User: What is the target, and where does the binder sit on it?

Advisor: The target is YbaQ, a putative helix-turn-helix transcriptional regulator. The binder, a nanobody, is modelled against a site made of two helical stretches, the loop leading into the second, and the N-terminal tail.

User: Here is the target: MLMHNPPHPGEVLRELCLEPLGLTVTAAAEALGVSRKTLSAVLNGKAGISPEMAIRLSIAFDTSAESWMNQQSQYELWHAEQHRNELNVKKLVAA

And the starting nanobody: EVQLVESGGGVVQPGGSLRLSCVASRITVSSNWFAWYRQTPGNQRDWLATIYNGGTAYYADSVKGRFTVSRDNAKNTVYLQMNSLRPEDTALYYCRDAGYDYWGQGTLVTVSS

Predicted complex (target, then binder):
């Protein structure tokens, strides 16, 4: 089901994982085994959550990797849908 | 469509208890993670508690020791048990599915003597 205007998964990560635990970006990056730059890009909405990152998050925060991937796909699909009419696609299958 | 329906709010005296329920449809409580928030007029929603899909829970300092979040997978329901209620706990209480950013419409809790 397509969610209307979902938040970037980085916002969810910041608000529901980092902030409640009092984690700095540096401490969270260390625990996740990634660079601070990598984590910051996700938190600021500059990068998406990769499958590997989803697994790291699932281990660190006792969450489902599938949940993180669903959030990422819902975000991207909603934003792509806003440009539906610009895609210039013709139907190839009879309605 | 995904729906979250909060219930269990009401009027209670200071020191009393209430249990809020959040019934989910079209999503599975055991496969998602949920948070409770509350809001007073003129303020942003305040985070209260989170329960991860592994069952671990975290709480805001203002409610730690008084509120307990839990779930019942068979009823597809998330709960917020609120004990030792104070007048400052008066608010509209929301549950949120953090995985998809779905919110309920809220249930009102009033704590007054």
């Amino acid at each position: 089901m397509l969610m209307h205007n979902p938040p970037h998964p980085g916002e969810v990560l910041r608000e529901l994982c980092l902030e409640p635990l009092g984690l700095t970006v540096t401490a969270a990056a260390e625990a996740l085994g990634v660079s601070r730059k990598t984590l910051s890009a996700v938190l600021n909405g500059k990068a998406g959550i990769s499958p590997e990152m989803a697994i790291r998050l699932s281990i660190a925060f006792d969450t489902s990797a599938e949940s993180w991937m669903n959030q990422q796909s819902q975000y991207e699909l909603w934003h792509a849908e806003q440009h539906r009419n610009e895609l210039n696609v013709k139907k190839l299958v009879a309605a | 469509e995904v729906q979250l329906v909060e219930s269990g709010g009401g009027v209670v005296q200071p020191g009393g208890s209430l249990r809020l329920s959040c019934v989910a449809s079209r999503i599975t409580v055991s496969s998602n993670w949920f948070a409770w928030y509350r809001q007073t007029p003129g303020n942003q929603r305040d985070w209260l508690a989170t329960i991860y899909n592994g069952g671990t829970a975290y709480y805001a300092d203002s409610v730690k020791g008084r509120f307990t979040v839990s779930r019942d997978n068979a009823k597809n329901t998330v709960y917020l048990q609120m004990n030792s209620l104070r007048p400052e706990d008066t608010a509209l209480y929301y549950c949120r599915d953090a995985g998809y950013d779905y919110w309920g419409q809220g249930t009102l809790v009033t704590v007054s003597s």

How do they meet?

Advisor: All structures here are predicted, and effects on binding are computed from them rather than measured. Numbering runs sequentially along each chain, without an antibody scheme.

Binder Trp33 in CDR1 lies against a largely hydrophobic patch around target Val12, Leu16 and Trp68. CDR2 meets the target loop from Asp62 to Ser64, and CDR3 reaches the tail and the helix bearing Gln74. Target Glu15 forms a salt bridge with binder Arg96 and a hydrogen bond with framework Tyr37.

User: What does Y52S+Y100R do?

Advisor: In CDR2, Tyr52 hydrogen-bonds to the target's Leu16 backbone and touches Cys17 and Thr63. In CDR3, Tyr100 meets target Met3, Asn70 and Gln74. The mutant ranks lower and is dropped. It has no reliable pose, so lost aromatic packing is only a possible cause.

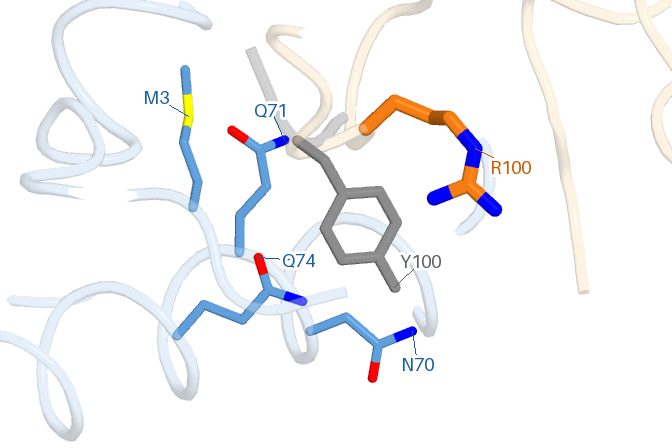
Y100R beside target Met3, Asn70, Gln71 and Gln74, with the old side chain gray, the new one orange and target residues blue. The close-ups each come from a single predicted structure, whose polar contacts are dashed; only those that persist from model to model count as bonds in the text.

User: And N53T+G99S?

Advisor: Binder Asn53 touches target Thr63 and bonds to the Ser64 backbone, while Gly99 in CDR3 grazes target Gln71. The pair is predicted to be helpful, and this mutant becomes the parent sequence. Thr53 makes a backbone-to-backbone hydrogen bond with target Asp62, and Ser99 brushes target Ser67, Asn70 and Gln71. CDR2 may fit the loop better, though either mutation could be responsible.

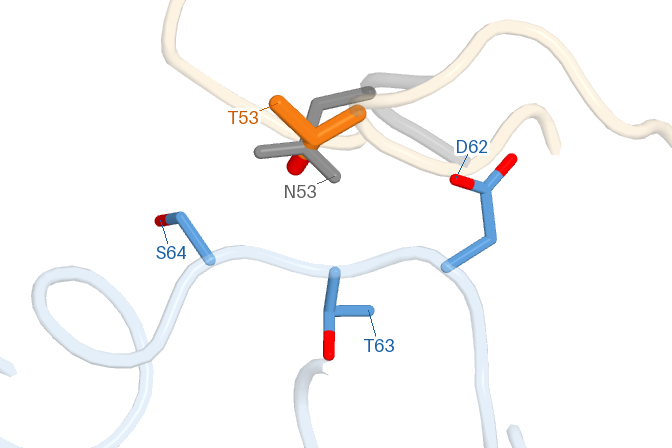
N53T with target Asp62, Thr63 and Ser64.

User: What about Y52F+T53D+Y58N?

Advisor: All lie in CDR2. Tyr52 bonds to the backbone of target Leu16, Thr53 to that of Asp62, and Tyr58 rests on target Pro20 and Leu21. This mutant greatly outperforms in silico and takes over as the parent sequence. Phe52 packs against target Cys17 and Thr63, Asp53 hydrogen-bonds to target Ser64 and Ser67, and Asn58 hardly reaches Leu21. A carboxylate plausibly suits the serine hydroxyls and backbone amide, but the credit cannot be divided.

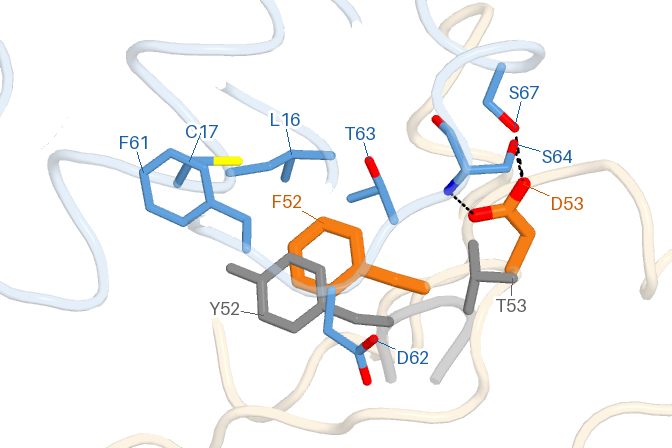
Y52F+T53D with target Leu16, Cys17, Thr63, Ser64 and Ser67.

User: How does I27T+A98L fare?

Advisor: Ile27 in CDR1 skims target Met3, and Ala98 in CDR3 sits against target Leu16. The mutations are predicted to destabilize the complex severely and are discarded. No dependable pose emerges; leucine may be too bulky for the space alanine fills.

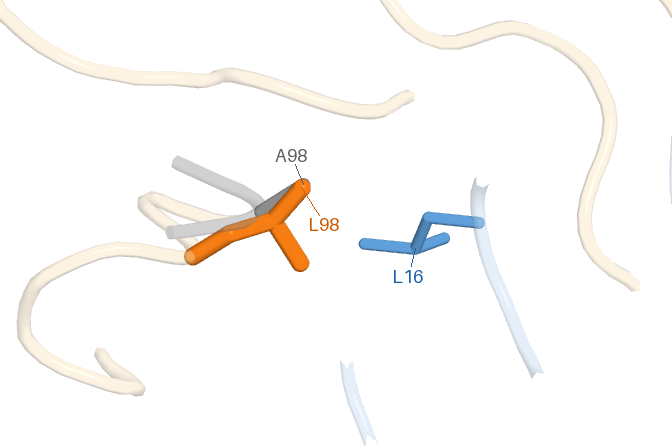
A98L next to target Leu16.

User: What happens with D53Y+T56I?

Advisor: Binder Asp53 bonds to target Ser64 and Ser67, and its CDR2 neighbor Thr56 to target Asp62. The mutant ranks far lower, leaving the parent sequence in place. Its placement is uncertain, but isoleucine has no hydroxyl and tyrosine is much larger than aspartate, so both could disrupt these polar contacts.

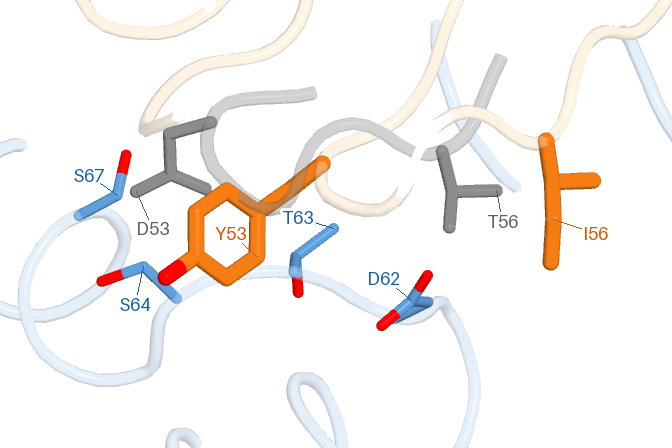
D53Y+T56I with target Asp62, Thr63, Ser64 and Ser67.

User: And D53Q+Y100M?

Advisor: Asp53 holds those same serines, while binder Tyr100 now lies against target Met3, Gln71 and Gln74. This combination is expected to reduce affinity sharply and is not kept. Gln53 still bonds to target Ser64 but not Ser67, and Met100 keeps target Met3 and Gln74 but loses Gln71. The missing charge, the missing ring or both may matter.

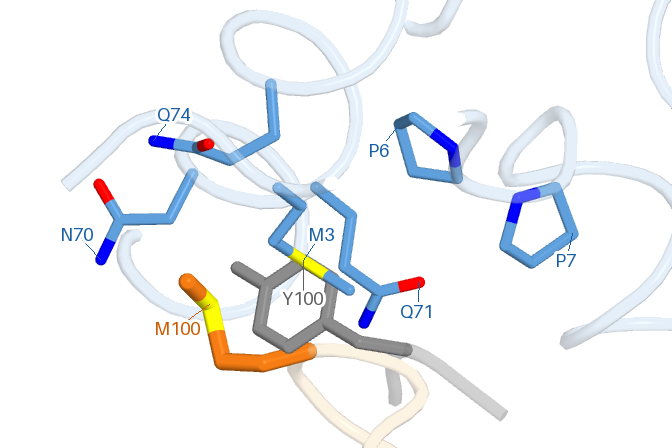
Y100M among target Met3, Pro7, Gln71 and Gln74.

User: What does Y100N do alone?

Advisor: Tyr100 spans from the target's tail at Met3 to its helix at Gln71 and Gln74. Replacing it is predicted to be very harmful, so tyrosine stays. Asn100 reaches only Met3, suggesting that a small polar side chain cannot bridge the two surfaces.

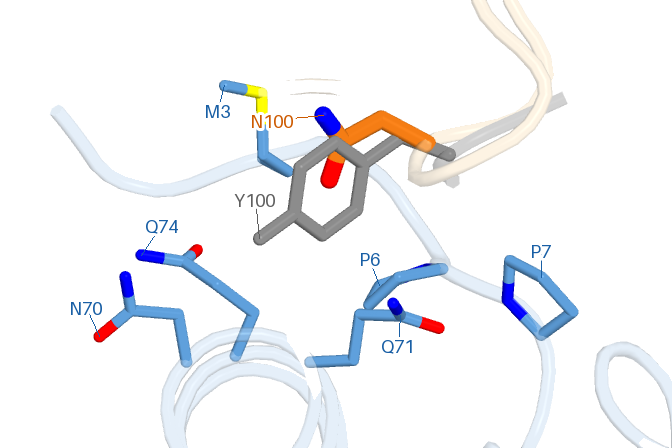
Y100N with target Met3, Pro7, Gln71 and Gln74.

User: How about D101N?

Advisor: Asp101 in CDR3 leans on target Pro7. The mutant ranks about level with the parent sequence, which is retained. Asn101 makes the same contact, so the charge seems dispensable when the shape is preserved.

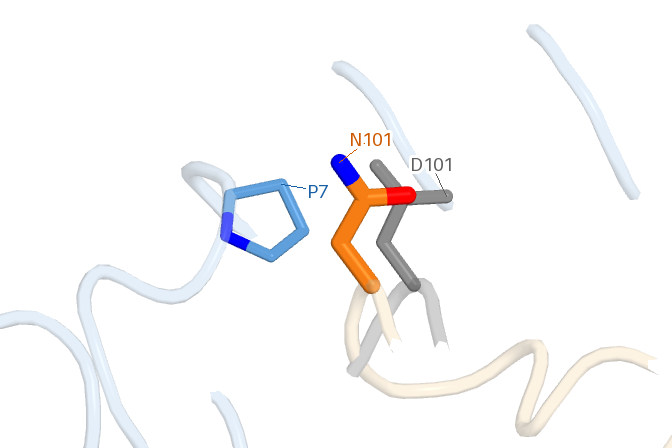
D101N beside target Pro7.

User: And G54D+D101E?

Advisor: Gly54 in CDR2 lightly touches target Asp62, and binder Asp101 contacts target Pro7. The mutant underperforms badly in silico and is set aside. Without a trustworthy pose, the cause is unclear. Asp54 might repel target Asp62, or the longer glutamate might fit poorly by the tail.

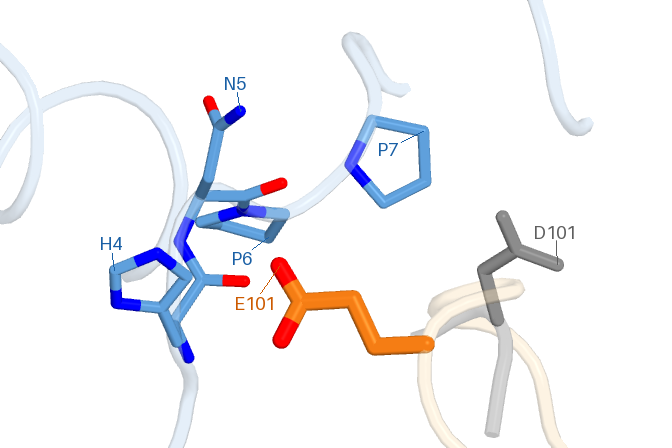
D101E laid onto the parent sequence's pose, with target His4, Asn5, Pro6 and Pro7.

User: What about G54S?

Advisor: Binder Gly54 has no side chain and only that faint contact with target Asp62. Serine is predicted to stabilize the complex and joins the parent sequence. It hydrogen-bonds to the Asp62 backbone, while binder Trp33 trades target Gln71 for Leu16. A small, neutral donor probably suits this edge of the loop.

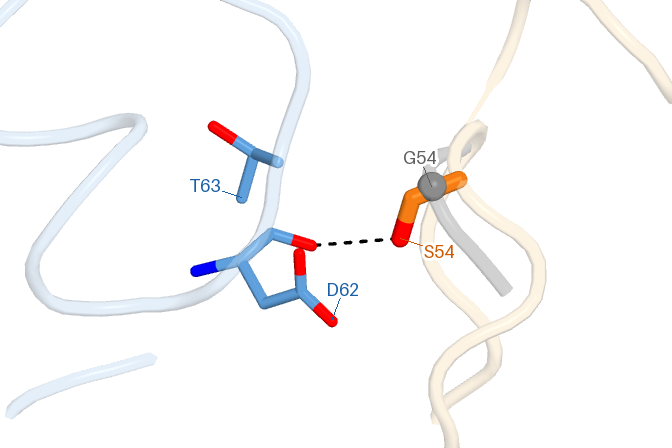
G54S with target Asp62 and Thr63.

User: What comes of D53I+S99M?

Advisor: Binder Asp53 now bonds to the side chain and backbone of target Ser64, and binder Ser99 rests against target Gln71. A large drop in affinity is expected, and neither mutation carries forward. The nanobody cannot be placed with confidence. Isoleucine's side chain cannot form those bonds, and methionine may crowd the helix.

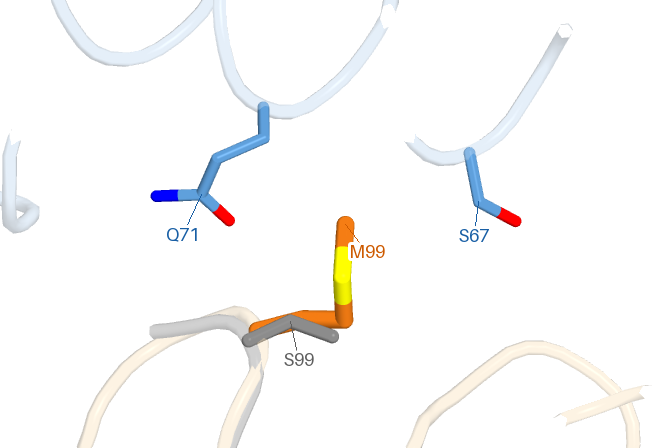
S99M near target Ser67 and Gln71.

User: And F52Y+D53N?

Advisor: These restore the starting residues where Phe52 touches target Cys17 and Thr63 and Asp53 holds target Ser64. The mutant ranks far below the parent sequence, which stands. Tyr52 regains its bond to the target's Leu16 backbone, while Asn53 pairs with the backbone of target Asp62 and lets go of Ser64. That exchange may be unfavorable, although neither mutation is isolated.

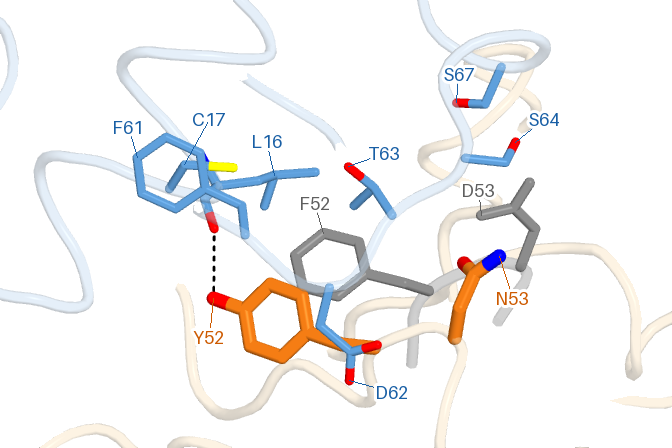
F52Y+D53N with target Leu16, Cys17, Asp62, Thr63 and Ser64.

User: How does Y100F+Y102S do?

Advisor: Tyr100 contacts target Met3, Gln71 and Gln74. Tyr102, also in CDR3, touches target Met3 and bonds to the His4 backbone. Together the mutations are predicted to be strongly harmful and are dropped. Phe100 relocates to target Pro7, Glu11, Val12, Glu15 and Leu16, and Ser102 finds no lasting partner. Losing either the hydroxyl at 100 or the ring at 102 may let CDR3 rearrange.

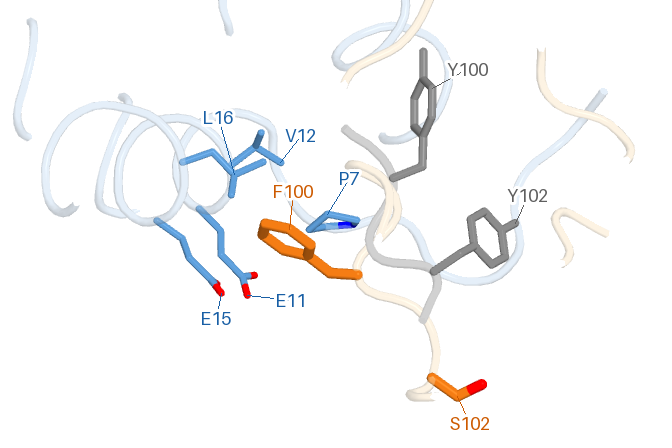
Y100F+Y102S, with the old binder laid onto the new pose, beside target Pro7, Glu11, Val12, Glu15 and Leu16.

User: What about W33Q?

Advisor: Binder Trp33 nestles among target Val12, Leu16, Thr63, Ser67 and Trp68, hydrogen-bonding to Ser67. Glutamine underperforms by a wide margin in silico, so tryptophan remains. Gln33 keeps the bond but packs only against Leu16, and binder Tyr37 loses its bond to target Glu15. The indole's broad nonpolar surface appears to be what counts.

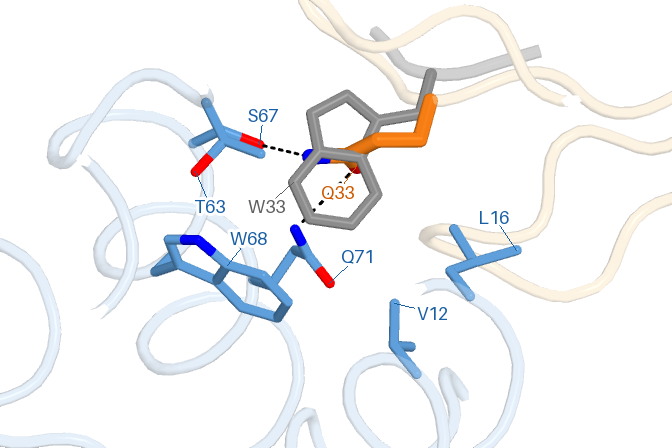
W33Q among target Val12, Leu16, Thr63, Ser67, Trp68 and Gln71.

User: And Y100I?

Advisor: Tyr100 still links target Met3 with Gln71 and Gln74. The mutation is predicted to destabilize the complex markedly and is left behind. Ile100 touches only Met3, and binder Trp33 loses its packing with target Leu16 and its bond to Ser67. Binder Asp53 regains a bond to that serine, apparently without compensating. Hydrophobicity alone seems no substitute for tyrosine's shape and reach.

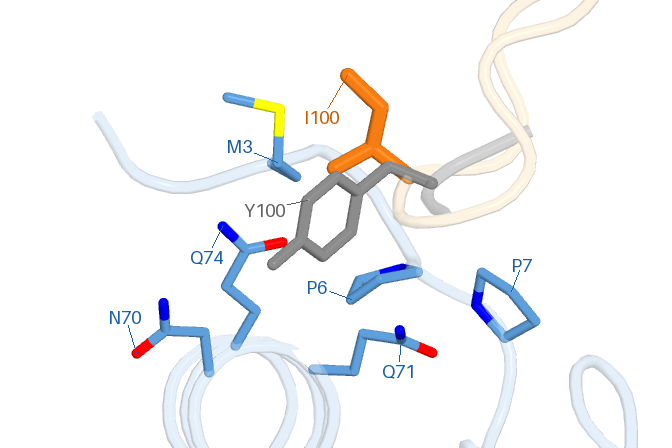
Y100I with target Met3, Pro7, Gln71 and Gln74.

User: What does I27V+F52N+D101F do?

Advisor: Ile27 grazes target Met1 and Met3, Phe52 lies on target Cys17 and Thr63, and Asp101 meets target Pro7. The mutant ranks much lower and is not adopted. The nanobody shifts, leaving Val27 and Phe101 without stable contacts. Asn52 keeps target Thr63, loses Cys17 and bonds to the Asp62 backbone, which binder Ser54 releases. Any of the mutations could drive the shift.

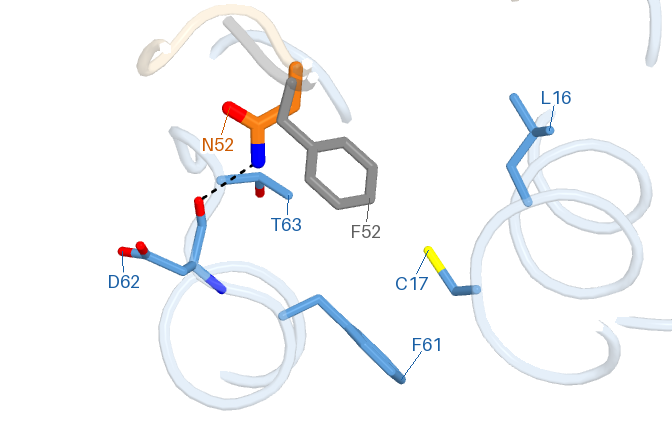
F52N with target Leu16, Cys17, Phe61, Asp62 and Thr63.

User: Which design is best overall?

Advisor: It carries Y52F+N53D+G54S+Y58N+G99S and ranks far higher than the start, with a confidently predicted interface.

Its sequence is: EVQLVESGGGVVQPGGSLRLSCVASRITVSSNWFAWYRQTPGNQRDWLATIFDSGTANYADSVKGRFTVSRDNAKNTVYLQMNSLRPEDTALYYCRDASYDYWGQGTLVTVSS

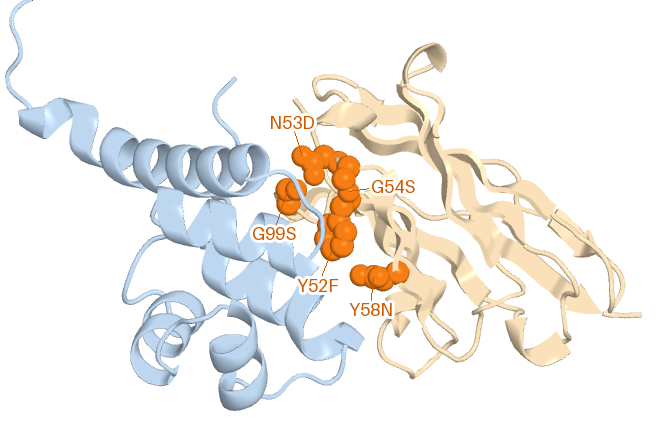
The whole final complex, with the target pale blue, the binder pale orange and side chains that differ from the start as orange spheres.

User: What does this target want from a binder?

Advisor: The predictions favor large aromatic anchors: Trp33 on the target's hydrophobic patch, and Tyr100 bridging target Met3 to Gln71 and Gln74. Single mutations support both.

In CDR2 they favor Phe52 against target Cys17 and Thr63, then short polar side chains: Asp53 for target Ser64, and Ser54 and Thr56 for target Asp62. Of these, only Ser54 is tested alone.

Binder Arg96 and Tyr37 at target Glu15, and binder Trp47 on target Pro20, persist but are never varied. Binder Tyr102 holds the tail, and position 101 accepts aspartate or asparagine.

The predictions argue most clearly against replacing either anchor with a smaller, nonaromatic residue. More tentatively, since the evidence comes from combined mutations, they disfavor replacing Asp53, adding bulk at 98, 99 or 101, and placing an acid at 54 beside target Asp62.